Substitutions in a minibinder against GreA

The binder covers a patch of strands, loops and short helical turns, rich in proline and serine, in the C-terminal part of the transcription elongation factor GreA from Candidatus Spechtbacteria.

Target sequence: MATKITKEERDKLSVELEKLKKKDRPQVARDLKEAISQGDLSENAAYSEAKERQSEIETRVREIEQKLANAEIIEEGEGSDGIEVGSLFKVIDEDTKQERSFSIVGPEVSSPSDGKVSFDSPIGSAFLGRKEGDLVEVTTPGGKRKYRVLKVK

Starting binder, 68 residues: QYSLADQAFKYAYMFNPYPEIILKNADKFLKAFLKDNGLEDMSKKEKKKLLKEFKKRLKEEKEYLENQ

This is the structural model for those sequences.
């Protein structure tokens, strides 16, 4: 049950979540405490309003946390920042911590020693469309390897 | 289990899925395989034999694909 969102949407949700947790939630707690300290009919209205606002905040927090926990990041359309044919990108092998540079090329110019991988090869196809920060698993002769995309030029 | 030539073939395929193109550049692909697997110390005689076996494996794959 993956929710597909863009990186920009994830960042916006994360900022909203932080505001809810660090500003709105403490503010409503103070409002509730003040309403309780006053103790009559007008304070009951203020208490009810603060409780409703608290419920709205907690509902929104839950919604955002659930969406972020299930999120699958996708590229936003127009003008790609992801890896494409011709891209030069840098990765780190998560097991060895060795950095490598790759570029996606056509088969006629493929060269392992220069990091030039064919766009339809196992390595090349695994990286197409990936963005900085993505974790990519590739099967090599020595086993499966996990690469993290460090930079796309 | 798998010969060095089979391993070199699998290595090359990860970068390029076309045996004919790998064949055109077999010495370069094999050199990269040896480097990435720590086998650069192999003697010239052994490297020449391996290159021959590697090319044979690539020709077999090319023929297999042509008959599919």
């Amino acid at each position: 049950m993956a929710t597909k969102i863009t990186k920009e949407e994830r960042d916006k949700l994360s900022v909203e979540l932080e505001k809810l947790k660090k500003k709105d939630r403490p503010q409503v707690a103070r409002d509730l405490k003040e309403a309780i300290s006053q103790g009559d009919l007008s304070e009951n209205a203020a208490y009810s309003e603060a409780k409703e606002r608290q419920s709205e905040i907690e509902t929104r927090v839950r919604e955002i946390e659930q969406k972020l926990a299930n999120a699958e990041i996708i590229e936003e359309g127009e003008g790609s920042d992801g890896i494409e044919v011709g891209s030069l990108f840098k990765v780190i092998d998560e097991d060895t911590k060795q950095e490598r540079s790759f570029s996606i090329v056509g088969p006629e110019v493929s060269s392992p020693s220069d990091g030039k991988v064919s766009f339809d090869s196992p390595i090349g196809s695994a990286f197409l469309g990936r963005k900085e920060g993505d974790l990519v698993e590739v099967t090599t002769p020595g086993g499966k390897r996990k690469y993290r995309v460090l930079k796309v030029k | 289990q798998y010969s060095l030539a089979d391993q070199a073939f699998k290595y090359a395929y990860m970068f390029n899925p076309y045996p004919e193109i790998i064949l055109k550049n077999a010495d370069k692909f094999l050199k990269a395989f040896l480097k990435d697997n720590g086998l650069e110390d192999m003697s010239k005689k052994e490297k020449k034999k391996l290159l021959k076996e590697f090319k044979k494996r690539l020709k077999e794959e090319k023929e297999y694909l042509e008959n599919q």

Every structure and outcome here is a computational prediction, judged at the interface and not measured. Substitutions are always in the binder, and each mutant is made from and compared with the current lead, initially the starting design.

Mutant 1. p.Pro17Asn and p.Tyr18Phe alter the loop after the binder's first helix. Pro17 rests on the target's Asp120 and Ser121, while Tyr18 lies against Pro107 and hydrogen bonds to Asp120. Once both are introduced, the binder is predicted to bind more weakly, and it cannot be placed reliably. Losing the proline's rigidity or the tyrosine's hydroxyl could each be responsible.

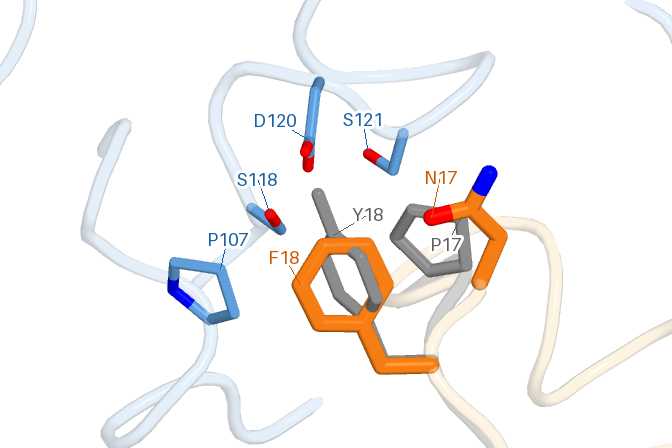
p.Pro17Asn and p.Tyr18Phe laid onto the lead's pose, with old side chains gray, new ones orange and the target's Pro107, Ser118, Asp120 and Ser121 blue. Only one of the repeated predictions is pictured each time, with dashes for its possible hydrogen bonds; the text goes by what most predictions agree on, which may be fewer bonds.

Mutant 2. p.Asn16Thr replaces a loop residue that hydrogen bonds to the backbone of the target's Pro107, and p.Asp36Phe replaces a second-helix residue that only grazes Arg100. The change seems to hurt predicted binding, and the pose becomes uncertain. Threonine may be too short for that hydrogen bond, and phenylalanine removes a negative charge near an arginine.

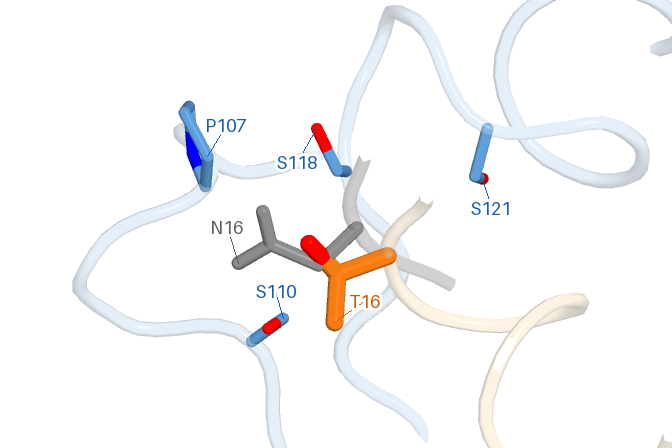
p.Asn16Thr with the target's Pro107, Ser110, Ser118 and Ser121.

Mutant 3. p.Ile21Leu changes a second-helix residue that sits against the target's Pro107 and Glu108. This mutant's predicted affinity probably sinks below the current lead's, with no dependable pose. The two side chains match in size and greasiness, so the position of the branch may matter, though no contact shows this.

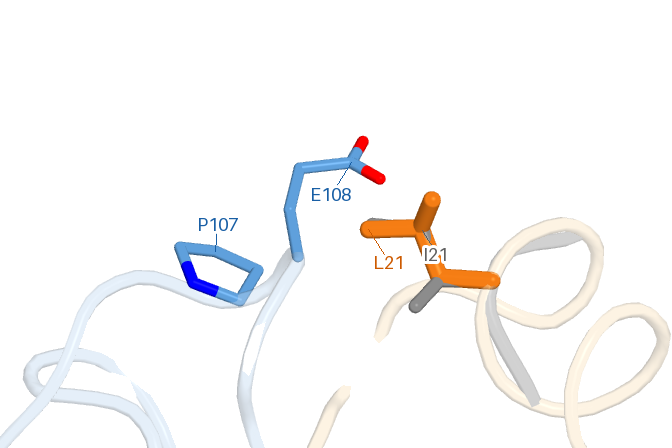
p.Ile21Leu overlaid beside the target's Pro107 and Glu108.

Mutant 4. p.Tyr18Met and p.Ile21Arg replace two side chains that share the target's Pro107, with Tyr18 also bonding to Asp120 and Ile21 touching Glu108. The pair renders the binder less potent in the prediction, and its placement is unresolved. Methionine offers neither ring nor hydroxyl, and any attraction between arginine and Glu108 appears insufficient to compensate.

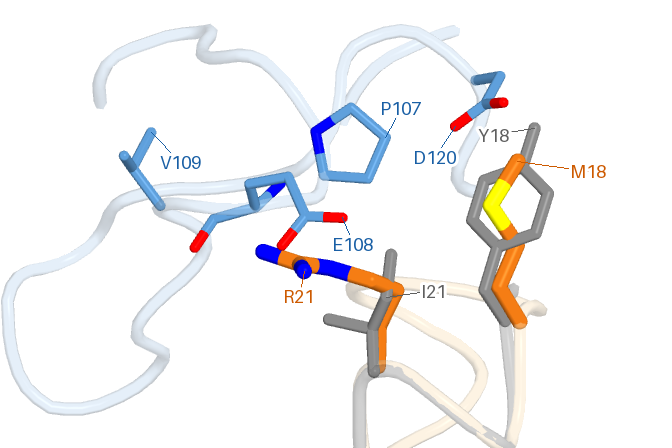
p.Tyr18Met and p.Ile21Arg overlaid near the target's Pro107, Glu108 and Asp120.

Mutant 5. p.Met14Arg and p.Phe15Lys fall at the end of the first helix. Met14 contacts the target's Ile123, Thr139, Thr140 and Pro141, and Phe15 contacts Pro112, Val117 and Ile123. Their backbones hydrogen bond to the target's Ser118, Ser121 and Ile123. Following these substitutions, the modelled complex is far less stable and lacks a trustworthy pose. Burying two positive charges against largely nonpolar side chains is probably costly.

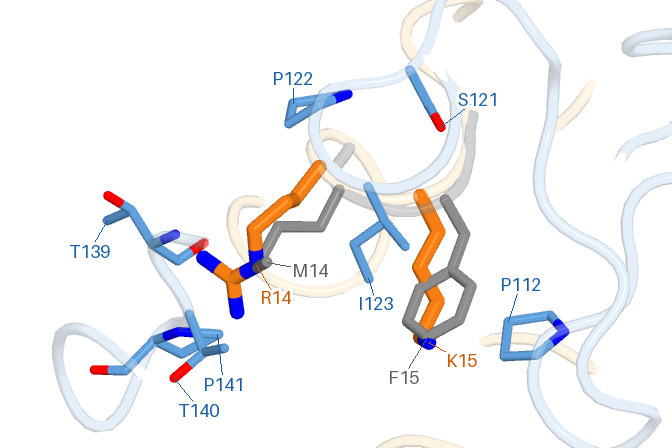
p.Met14Arg and p.Phe15Lys overlaid among the target's Pro112, Ile123, Thr140 and Pro141.

Mutant 6. p.Tyr13Leu removes a first-helix ring that leans on the target's Pro122, and p.Lys24Tyr changes a second-helix residue without a consistent target contact. Once they are introduced, the binder is expected to bind more weakly, and no clear pose emerges. The contacts do not reveal which substitution is responsible.

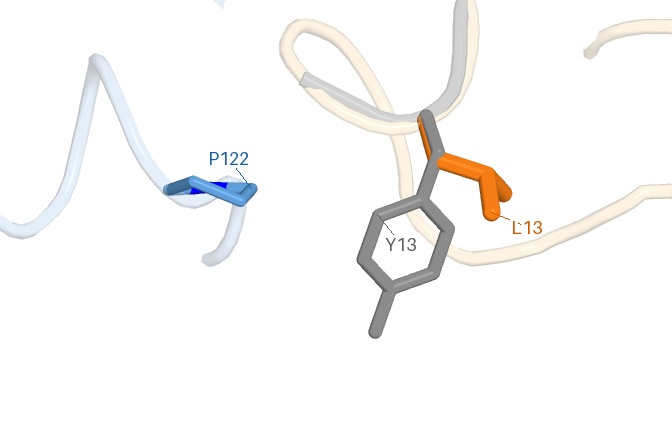
p.Tyr13Leu overlaid next to the target's Pro122.

Mutant 7. p.Tyr11Phe and p.Phe15Leu change two first-helix rings that meet the target's Pro112, with Phe15 also reaching Val117 and Ile123. The change seems to hurt predicted binding badly, leaving the pose in doubt. Position 15 may need a flat aromatic face that leucine cannot supply, although the hydroxyl lost from Tyr11 could also matter.

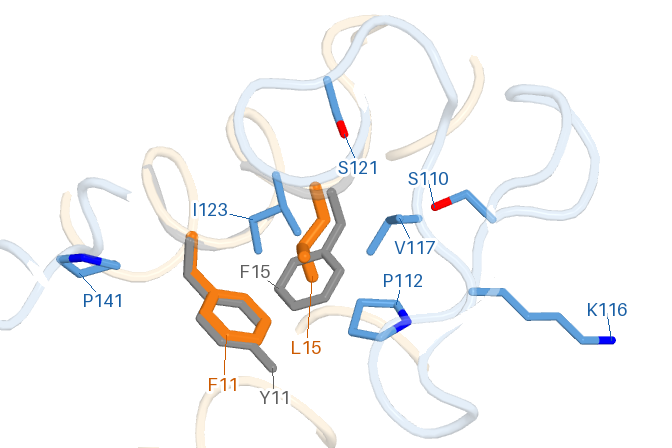
p.Tyr11Phe and p.Phe15Leu overlaid by the target's Pro112, Val117 and Ile123.

Mutant 8. p.Asp41Gly lies in the loop after the second helix, where the aspartate has no lasting contact with the target. The mutant's computed affinity probably falls below the current lead's, and it cannot be positioned with confidence. Interface contacts do not explain this, but glycine might loosen the binder's own fold.

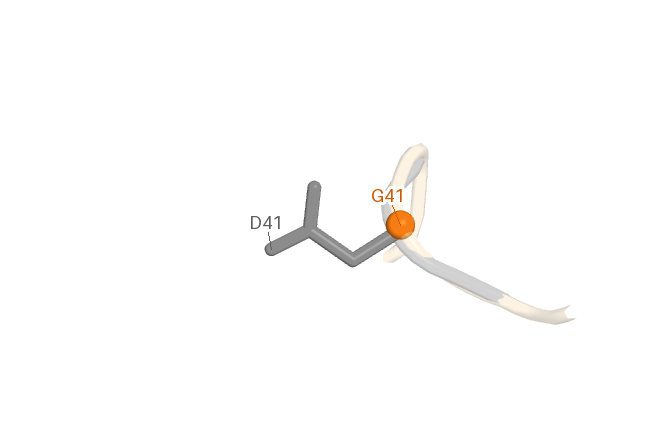
p.Asp41Gly overlaid on the lead's pose, with no target residue close enough to draw.

Mutant 9. p.Lys10Tyr replaces a first-helix residue that just brushes the target's Pro141, and p.Asp27Glu lengthens a second-helix residue with no regular partner on the target. Together they render the binder less potent as modelled, without a reliable pose. Such sparse contacts offer no explanation.

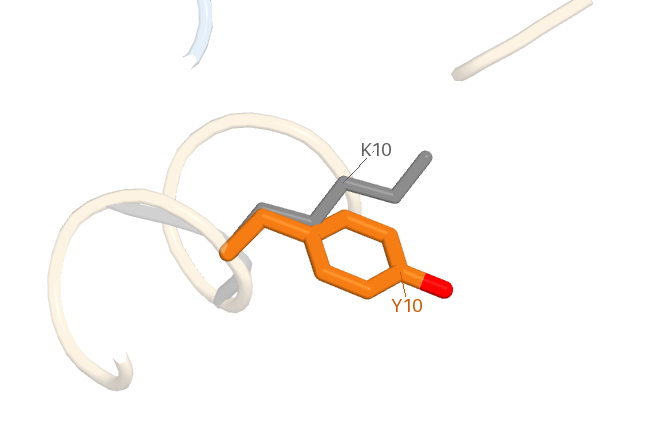
p.Lys10Tyr overlaid on the lead's pose, with no target residue within drawing range.

Mutant 10. p.Met14Leu changes the side chain lying on the target's Ile123 and Thr139 to Pro141, and p.Ile21Lys changes the one on Pro107 and Glu108. Following both, the complex is predicted to be about equally stable. Leu14 keeps both backbone hydrogen bonds and trades the target's Thr139 for Pro122. Lys21 retains both packing partners and forms a salt bridge with Glu108, while the binder's Asp36 gains one with the target's Arg100. Lysine's long carbon chain may stand in for isoleucine, though opposing effects could be cancelling. The current lead stays.

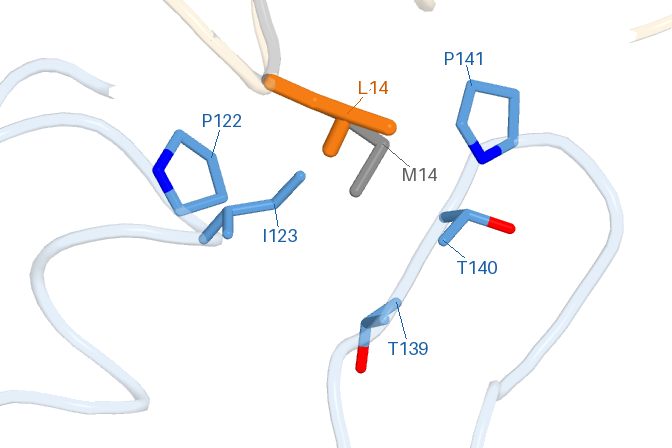
p.Met14Leu, with the old binder laid onto the new pose, near the target's Pro122, Ile123, Thr140 and Pro141.

Mutant 11. p.Gln1Gly removes the side chain at the binder's N terminus, which makes no sustained contact with the target. Once it is introduced, the binder is predicted to bind far more tightly. Gly1 has no steady partner either, but the binder's Lys24 gains a salt bridge with the target's Glu108. The effect is presumably indirect, and the contacts hardly explain its size. This mutant becomes the current lead.

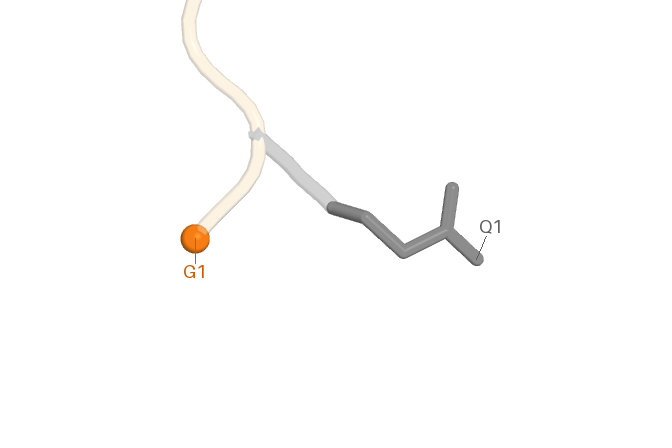
p.Gln1Gly, with the old binder laid onto the new pose and no target residue near enough to draw.

Mutant 12. p.Phe15Trp enlarges the ring on the target's Pro112, Val117 and Ile123, and p.Phe29Tyr adds a hydroxyl to a second-helix ring on Pro112. The change seems to help predicted binding. Trp15 keeps the old contacts and extends to the target's Arg100, Phe102, Gly115 and Lys116. Tyr29 and the backbone of Trp15 both hydrogen bond to the target's Ser110, while Asn16 trades a hydrogen bond there for packing. The binder's Met14 also picks up the target's Pro122, and Tyr18 its Met1. Broader coverage and the new polar contacts may both contribute, and both substitutions join the current lead.

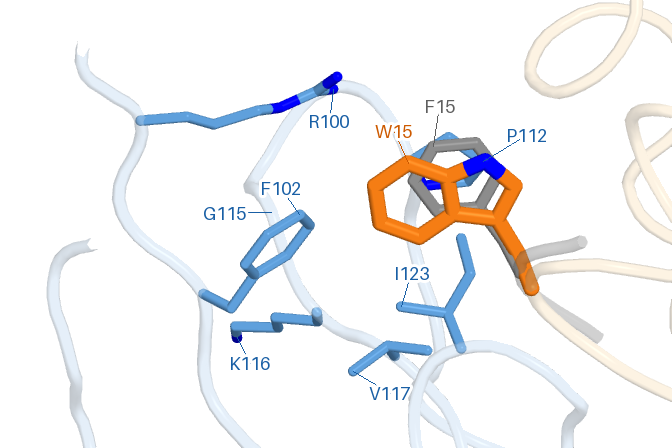
p.Phe15Trp among the target's Arg100, Phe102, Pro112, Val117 and Ile123.

Mutant 13. p.Tyr18Asp replaces the loop ring that now touches the target's Met1, Ala2 and Pro107 and hydrogen bonds to Asp120. The mutant's predicted affinity probably sinks far below the current lead's, and no convincing pose remains. Aspartate likely forfeits the ring's packing while setting a negative charge against the target's Asp120.

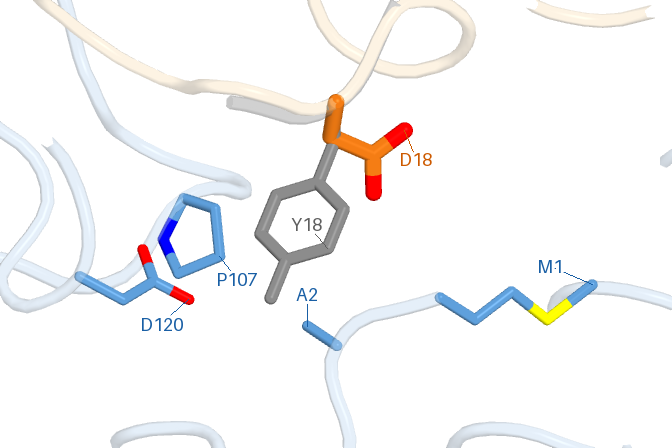
p.Tyr18Asp overlaid near the target's Met1, Ala2, Pro107 and Asp120.

Mutant 14. p.Tyr13Ile removes the ring on the target's Pro122, and p.Met14Ala shortens the side chain spanning Pro122, Ile123 and Thr139 to Pro141. The pair renders the binder more potent in the prediction. Ile13 now meets the target's Pro141, and Ala14 keeps both backbone hydrogen bonds while touching Ile123 and Thr140. The binder's Lys10 gains the target's Gly142, and Tyr18 loses its Met1. Smaller side chains may let the helix settle against the loop around Pro141. Neither can be credited alone, and both enter the current lead.

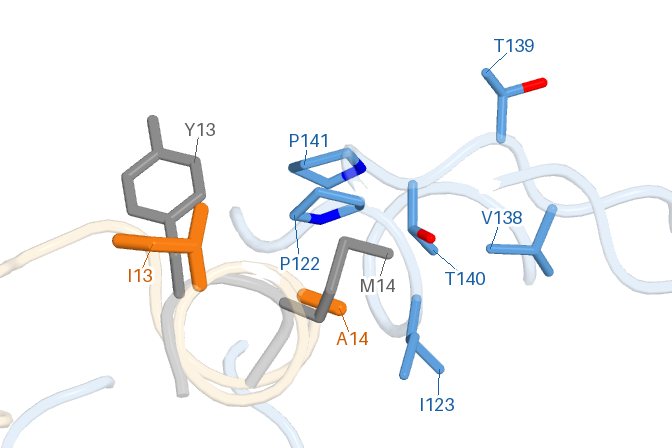
p.Tyr13Ile and p.Met14Ala with the target's Pro122, Ile123, Thr140 and Pro141.

Mutant 15. p.Ile21Asn puts a small amide in place of the hydrocarbon resting on the target's Pro107 and Glu108. Following this substitution, the computed complex is far less stable. Asn21 still touches both and even hydrogen bonds to the Pro107 backbone, but the binder's Ile13 loses the target's Pro141. The new bond probably cannot repay the loss of well-fitted nonpolar surface.

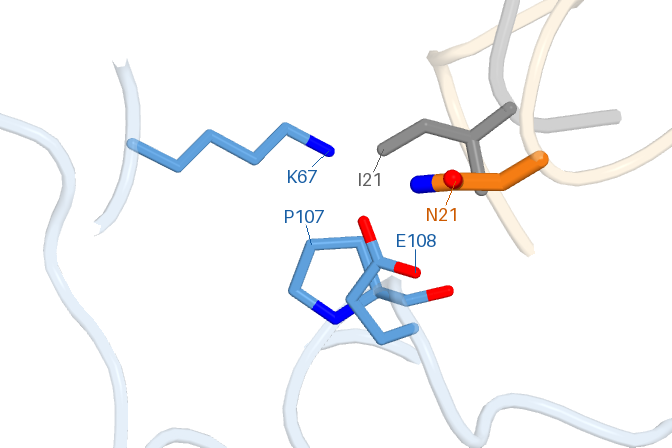
p.Ile21Asn with the target's Lys67, Pro107 and Glu108.

Mutant 16. p.Trp15Thr removes the large ring stretching from the target's Arg100 to Ile123, and p.Pro17His replaces the proline on Asp120 and Ser121. Once they are introduced, the binder is predicted to bind far more weakly, with no credible placement. Threonine probably leaves the hydrophobic patch uncovered, and histidine may also relax the loop.

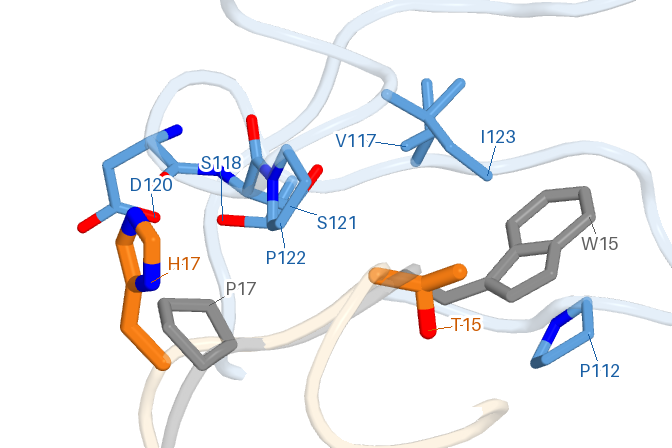
p.Trp15Thr and p.Pro17His overlaid by the target's Pro112, Val117, Asp120 and Ser121.

Mutant 17. p.Trp15Tyr exchanges the indole, which covers the target's Pro112, Val117, Ile123 and their neighbours, for a phenol. The change seems to do little to predicted binding either way. Tyr15 keeps those three contacts and both backbone hydrogen bonds. It gives up the target's Phe102, Gly115 and Lys116 but hydrogen bonds to Arg100, which may offset the smaller footprint. The current lead keeps tryptophan.

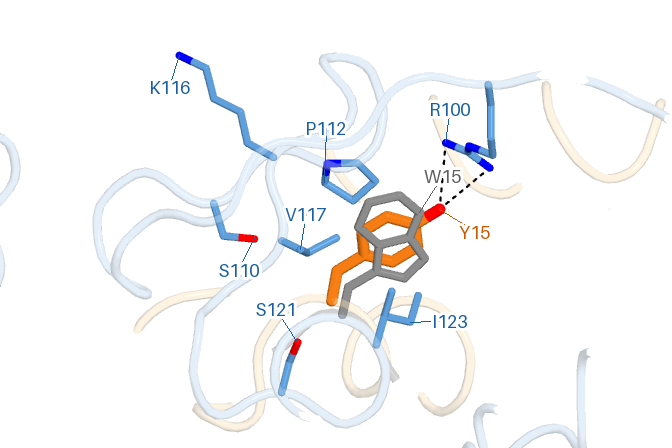
p.Trp15Tyr with the target's Arg100, Pro112, Val117 and Ile123.

Mutant 18. p.Trp15Val shrinks the same side chain over the target's Pro112, Val117 and Ile123, and p.Ile21Tyr puts a ring at the position facing Pro107 and Glu108. The mutant's modelled affinity probably drops far below the current lead's. Val15 keeps its backbone hydrogen bonds but packs only against the target's Pro112 and Val117, while Tyr21 has the same partners as isoleucine. Lost coverage at position 15 is the likelier cause, though it is not isolated.

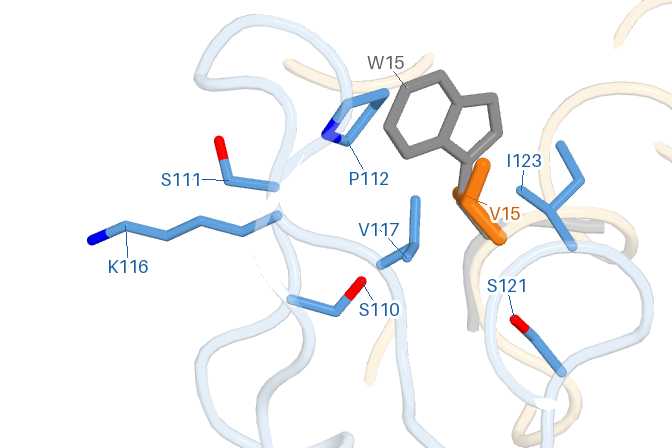
p.Trp15Val with the target's Pro112, Lys116, Val117 and Ile123.

The best design overall is mutant 14, which carries p.Gln1Gly, p.Tyr13Ile, p.Met14Ala, p.Phe15Trp and p.Phe29Tyr. It is predicted to bind far better than the starting design, and its interface is modelled with confidence.

Final sequence: GYSLADQAFKYAIAWNPYPEIILKNADKYLKAFLKDNGLEDMSKKEKKKLLKEFKKRLKEEKEYLENQ

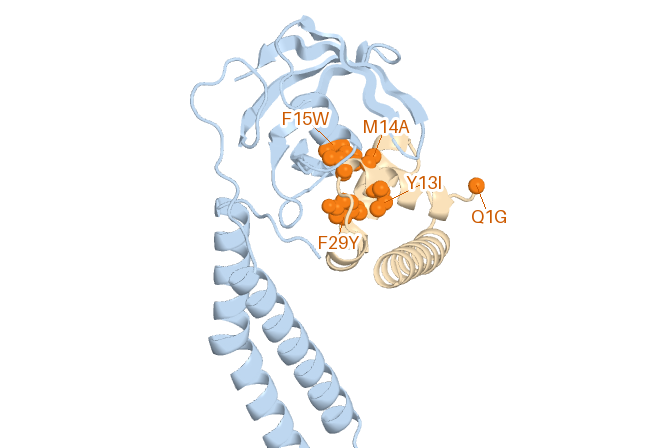
The final complex, with the target pale blue, the binder pale orange and side chains that differ from the start as orange spheres.

Against this surface, the predictions favor a binder anchored at positions 14 and 15, whose backbone hydrogen bonds to the target's Ser110, Ser118, Ser121 and Ile123. Position 15 wants a large aromatic, tryptophan or tyrosine, over the target's Pro112, Val117 and Ile123. Position 14 accepts nonpolar side chains of several sizes, with alanine doing best in combination with Ile13.

Around that anchor, the predictions favor keeping the binder's Asn16, Pro17 and Tyr18 against the target's Pro107 and Asp120, although positions 16 and 17 are only tested in pairs. Position 21 prefers isoleucine, and lysine holds level alongside Leu14. The binder's Tyr11, Tyr29 and Ala32 surround the target's Pro112, and its Asp36 pairs with Arg100. The binder's Lys24 ends up near the like-charged Arg60 of the target, so its earlier salt bridge should not be relied on. Gly1 is favored for reasons that remain unclear.

The predictions argue against nonaromatic residues at 15, positive charges at 14 and 15 together, an acid at 18, leucine or asparagine at 21, and glycine at 41.